A patch of exposed methionines, prolines and branched aliphatic side chains offers a binder few hydrogen bonds, so the problem is to cover an uneven, greasy surface while accommodating the charges around it. The target here, a universal stress protein from Nitrososphaera sp., presented such a site. All structures and effects below came from computational prediction, not measurement, and real binding may differ.

Target sequence: MTFRKILVPYDGSKPSEAALKHAVSLLKLVKSGKLVLLNIVQEIPIPPMMFESRMRSTKTGEETSVAAVWKELHQDLKSAAQKMLSEKKPDLEAAGVEVKMRVEVGYPSDRILAIADEEDVDLIVIGNVGLSGFSKLRAIGSVSRTVSEKAKCPVLIVH

Starting binder, 64 residues: KEYTKEELKKGIEEAKPFLKQLDELIEKASESEDDEESKSIIKKLKALEEKVVEFMKELKKKLQ

The minibinder's first helix lay along the target loop at I44 to P47. Its second helix ran from the target helix bearing L73 and D76 toward target M49 and M50. Each mutant was built on, and compared with, the best design so far, called the current lead.

The first mutant combined L45M and L48I in the second helix, where L45 touched target L73, and L48 touched target M55 and V69. The pair was predicted to diminish binding. Both new residues kept those partners, although binder Q21 lost target I44. Since both positions stayed hydrophobic, side-chain shape may have mattered.

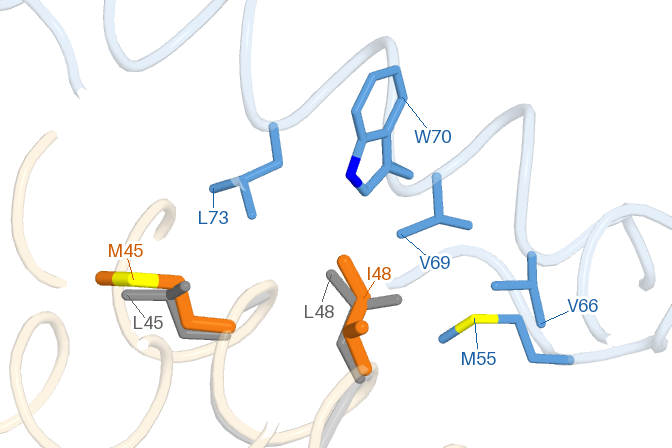
L45M and L48I near target M55, V69 and L73, with old side chains gray, new ones orange and target residues blue. Each close-up shows one of several predicted models, with close polar atoms joined by dashes; only those that persist from model to model count as bonds in the text.

Y3D replaced a loop tyrosine resting on target M49, and A47W enlarged an alanine that grazed target M55 and T58. Predicted binding hardly changed. D3 made no lasting contact, W47 reached target S65, V66 and V69, and the binder shifted. Gains and losses may have cancelled.

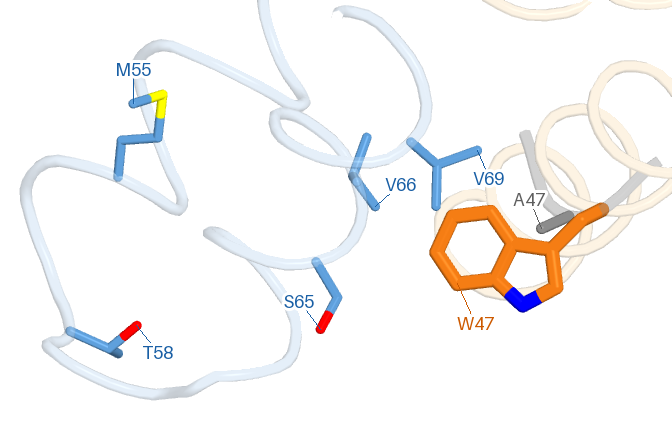
A47W among target M55, T58, S65, V66 and V69.

Next came Q21K, at a first-helix contact with target I44, and F55H, at a second-helix contact with target M49 and M50. Binding was predicted to stay about level. K21 only brushed target Q42, while H55 retained both methionines, suggesting that a more polar ring could serve there.

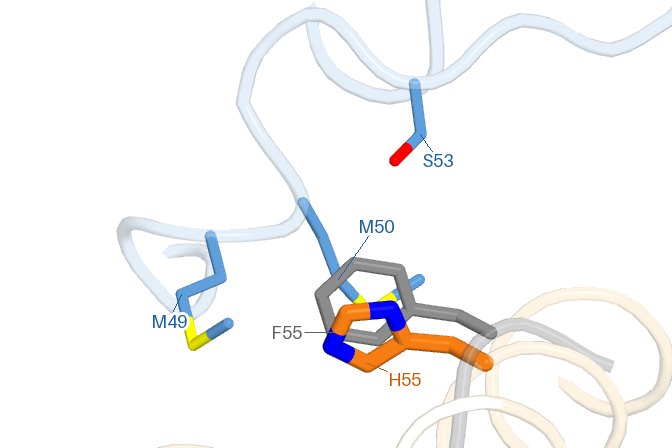
F55H beside target M49, M50 and S53.

F18E and L22A altered the first helix. F18 had lain against target I44 through P47, M50 and W70, whereas L22 had no regular partner. This mutant was predicted to diminish binding sharply, and it could not be placed reliably on the target. Burying a carboxylate in a nonpolar patch was a likely cause, though L22A may also have weakened the binder's own packing.

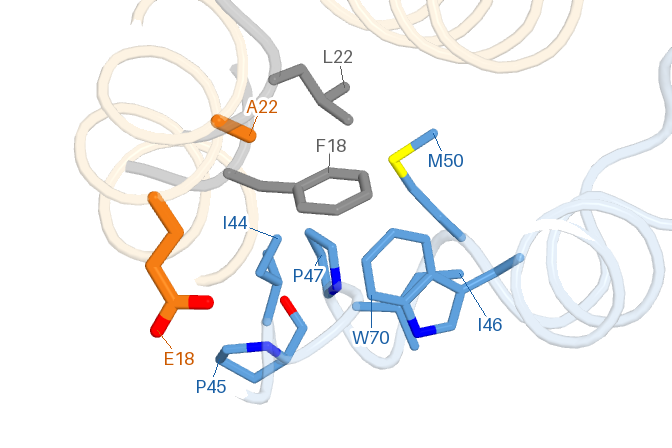
F18E and L22A overlaid on the earlier pose, with target I44 through P47, M50 and W70.

E14S shortened a residue skimming target P47 and P48, while V52W enlarged one touching target M50. The prediction showed little change in binding. S14 had no stable contact and W52 added target P47, but binder F18 lost target I44 and W70, perhaps offsetting the larger ring's reach.

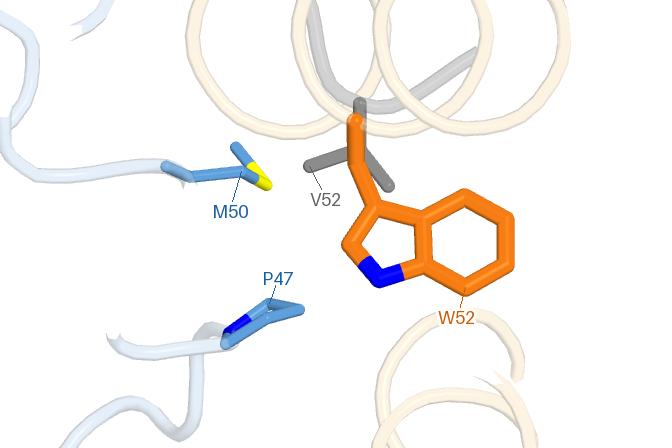
V52W next to target P47 and M50.

Early in the second helix, E37V replaced a glutamate hydrogen-bonded to the backbone of target A80, and I41A trimmed a contact with target D76 and L77. Together they were predicted to leave binding much the same. V37 met target D76 and A80, while A41 made only glancing contact. A new hydrogen bond from binder S40 to target D76 may have compensated.

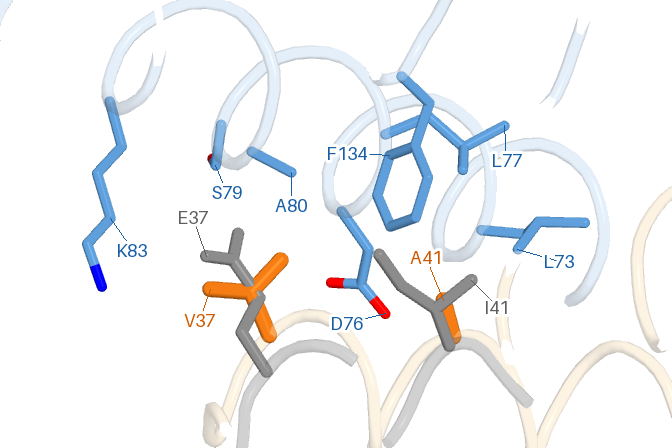
E37V and I41A facing target L73, D76, L77 and A80.

I41P changed that same isoleucine, and F55Q removed the ring over target M49 and M50. A large drop in binding was predicted. P41 kept only target D76, Q55 touched target M50 and hydrogen-bonded to target S53, and binder E37 lost target A80. Proline, lacking a backbone NH, may have disturbed the helix, but its effect could not be separated from that of F55Q.

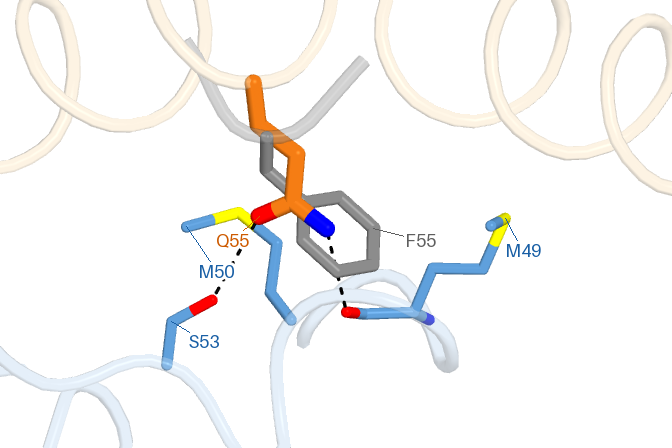
F55Q with target M49, M50 and S53.

L48F, at the leucine touching target M55 and V69, was paired with V52W over target M50. The combination was predicted to diminish binding, even though F48 added target I46, V66, W70 and L73, and W52 added target P47. Because V52W had been tolerated earlier, F48 or crowding between the rings seemed the likelier cause. More contacts need not mean a better fit.

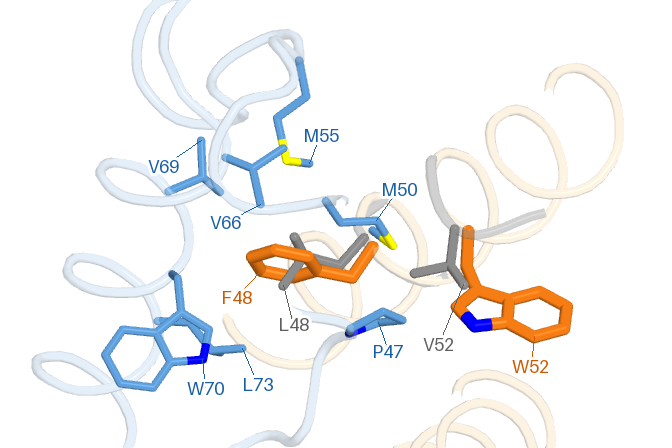
L48F and V52W amid target P47, M50, M55, V69 and W70.

Q21R and L59P changed residues touching target I44 and M49, respectively. Expected binding stayed about even. R21 hydrogen-bonded to target Q42 and leaned on target P45, while P59 lost contact. Proline may have cost little so near the helix's end.

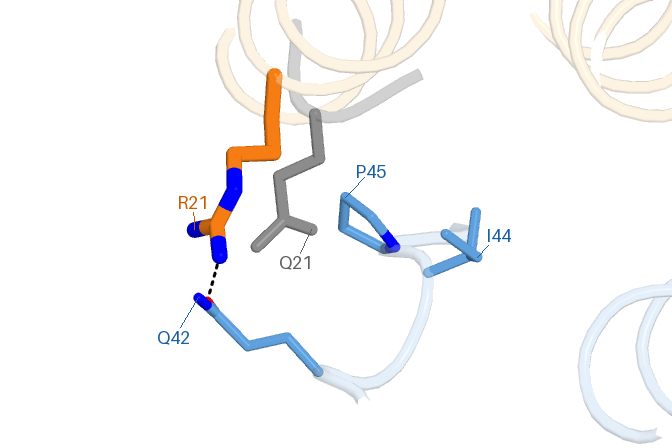
Q21R near target Q42, I44 and P45.

Q21S shortened the same neighbor of target I44, and K51A removed a lysine that touched target M55 and hydrogen-bonded to the backbone of target R54. Binding was predicted to hold steady. The binder shifted, S21 disengaged and A51 met target V66, so the hydrogen bond appeared dispensable.

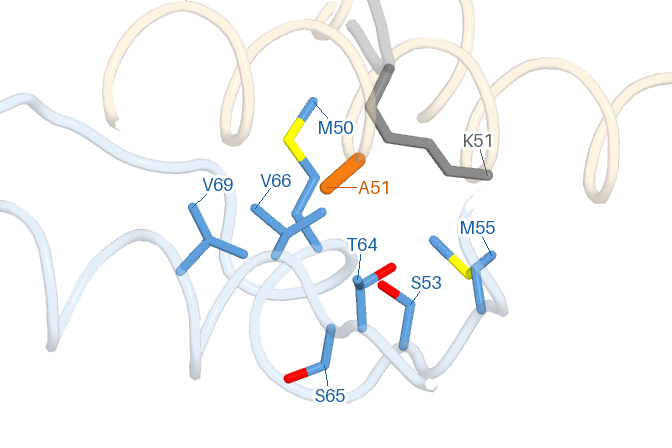
K51A among target M50, S53, M55 and V66.

P17N replaced a first-helix proline with no persistent target contact, and S40N replaced a second-helix serine that grazed target D76. This mutant was predicted to boost binding and became the current lead, carrying both edits forward. Neither asparagine held a target contact, but binder E14 gained target P47, binder L25 gained target W70, and binder K28 formed a salt bridge with target D11. The benefit was probably indirect, perhaps from relieving the helix of a proline, though neither edit was tested alone.

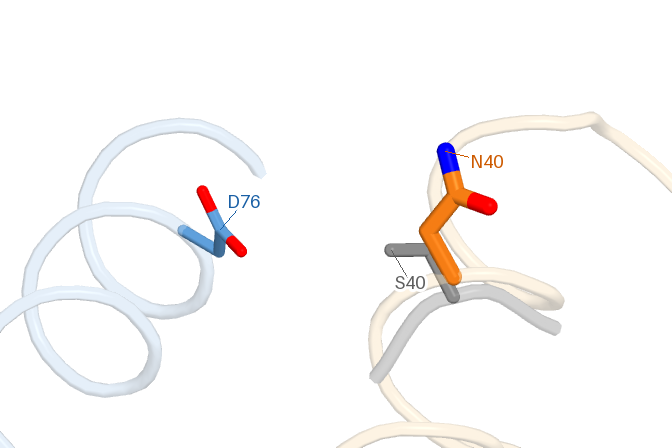
S40N beside target D76.

On this new background, L8R and G11K altered first-helix positions that only brushed target M49. The edits were predicted to diminish binding. R8 found no partner and K11 rested on that methionine, while binder F18 and Q21 lost target I44. The added bulk and charge may have nudged the helix along the target loop.

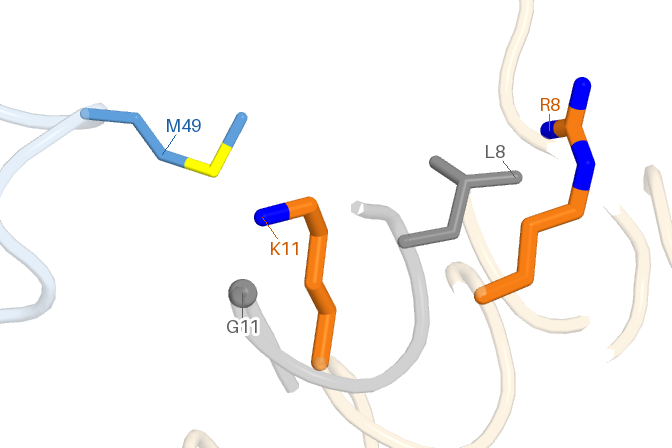
L8R and G11K near target M49.

A47I enlarged the alanine at the edge of target M55 and T58, and K51S shortened the lysine bonded to target R54. Predicted binding diminished. I47 scarcely reached target M55, and S51 touched it but lost the hydrogen bond. Since K51A had shed that bond without evident cost, the contacts did not explain the result.

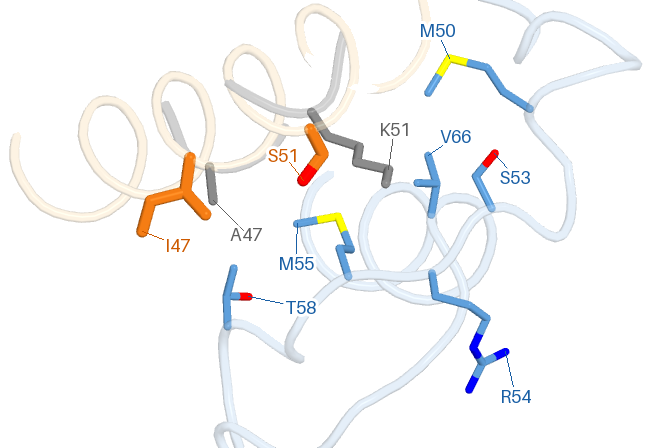
A47I and K51S with target R54, M55 and T58.

Q21N, beside target I44, accompanied K44H, which replaced a lysine touching target L73 and forming salt bridges with target E72 and D76. No appreciable change in binding was predicted. N21 kept its partner, and H44 lay against target T58 and L73. The lost salt bridges may have been worth little, as is common where water competes.

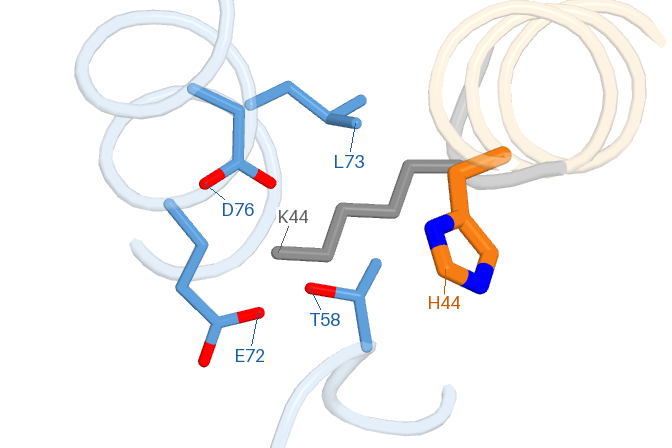
K44H among target T58, E72, L73 and D76.

Y3F and F55I edited the aromatics on target M49, of which F55 also touched target M50. Modelled binding was essentially unchanged. F3 kept target M49 and I55 kept target M50, suggesting that they still covered the methionines adequately between them.

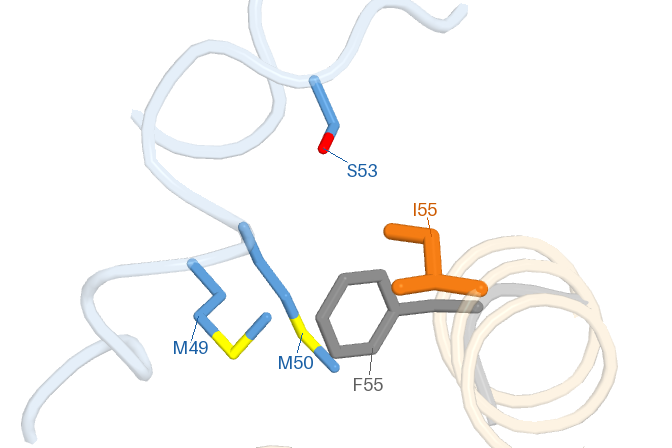
F55I facing target M49, M50 and S53.

Q21T and F55L revisited the contacts with target I44 and with target M49 and M50. This pairing was predicted to diminish binding, although both replacements kept those partners. The cost may have arisen elsewhere, as binder K28 lost its salt bridge to target D11 and binder K51 slipped off target M55.

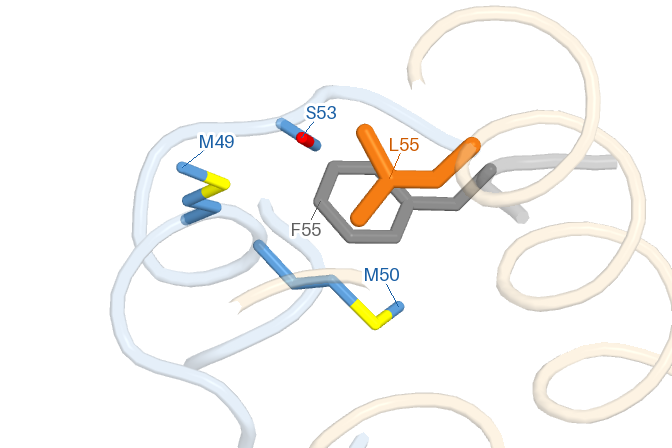
F55L alongside target M49, M50 and S53.

K43R and L45F changed second-helix residues lying on target T58 and L73, respectively. Diminished binding was predicted. R43 lost contact, while F45 spread across target W70, L73 and L77. Binder I41 lost target L77 and binder L48 lost target V69, hinting that the ring displaced its neighbors.

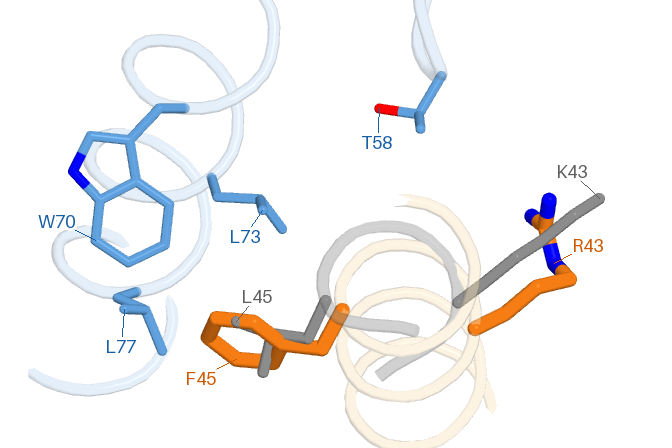
K43R and L45F with target T58, W70, L73 and L77.

E24D shortened a residue just reaching target R138, and K51W replaced the lysine at target R54 and M55. Binding was predicted to remain similar. D24 grazed target F134, while W51 kept the lysine's contacts and added target M50, S53 and V66. The position apparently had room for bulk without clearly rewarding it.

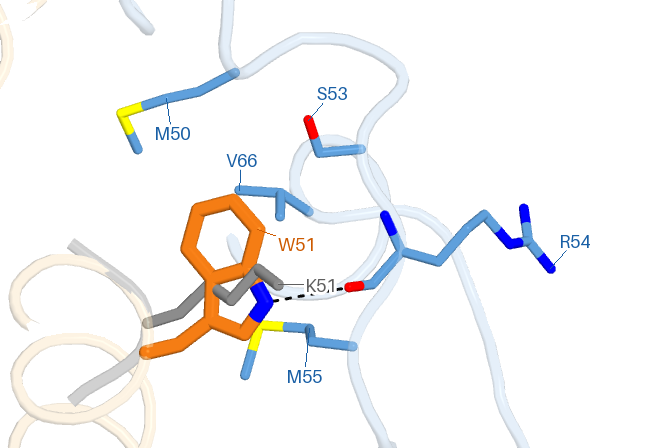
K51W against target M50, S53, R54, M55 and V66.

F18M and Q21N altered the face toward the target loop, where F18 now touched target I44 and P47, and Q21 touched target I44. The mutant was predicted to boost binding, and both edits were kept. M18 contacted target I44, P45, I46 and P47, N21 moved onto target P45, and binder L22 gained target I44. Q21N had earlier been part of a neutral pair, so flexible, nonpolar methionine following the loop's contour was a plausible explanation, though not an isolated one.

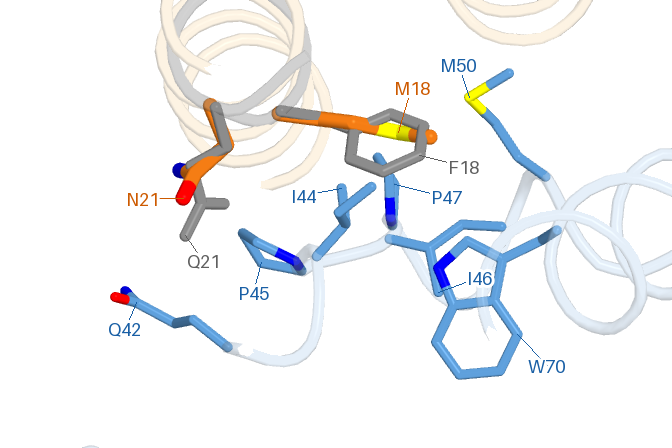
F18M and Q21N along target Q42 and I44 through P47.

That mutant was the best design overall. It carried P17N, F18M, Q21N and S40N, had a confidently modelled interface, and was predicted to bind far better than the start.

Final sequence: KEYTKEELKKGIEEAKNMLKNLDELIEKASESEDDEESKNIIKKLKALEEKVVEFMKELKKKLQ

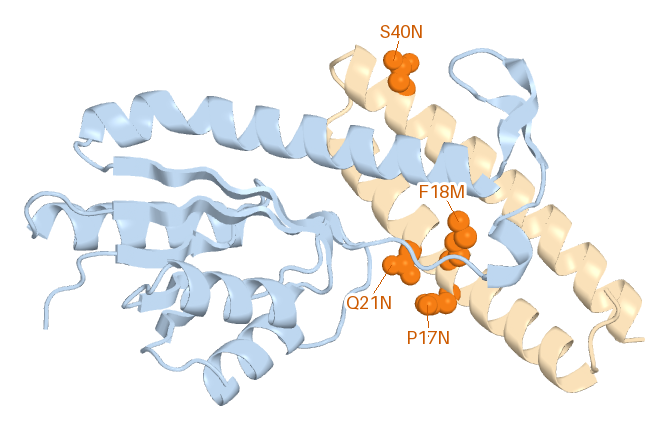
The final complex, with the target pale blue, the binder pale orange and the side chains changed from the start as orange spheres.

For this target, the predictions favored nonpolar coverage that fitted without crowding. On the first helix, that meant a hydrophobic residue at binder position 18, methionine in the best design, supported by L22 and L25 against target I44. On the second, it meant leucines at 45 and 48 against target L73, M55 and V69, since every mutant that changed either fared worse. Binder V52 and F55 covered the target methionines at 49 and 50, with histidine or isoleucine tolerated at binder position 55. Binder positions 21, 37, 44 and 51 accepted different chemistry in at least some pairings, and asparagines at 17 and 40 were favored together despite making no steady contact.

The predictions disfavored mutants that put charge at binder position 18 or at 8 and 11, phenylalanine at 45 or 48, or proline at 41 alongside glutamine at 55. Because all edits came in pairs, each preference for a single position remains an inference.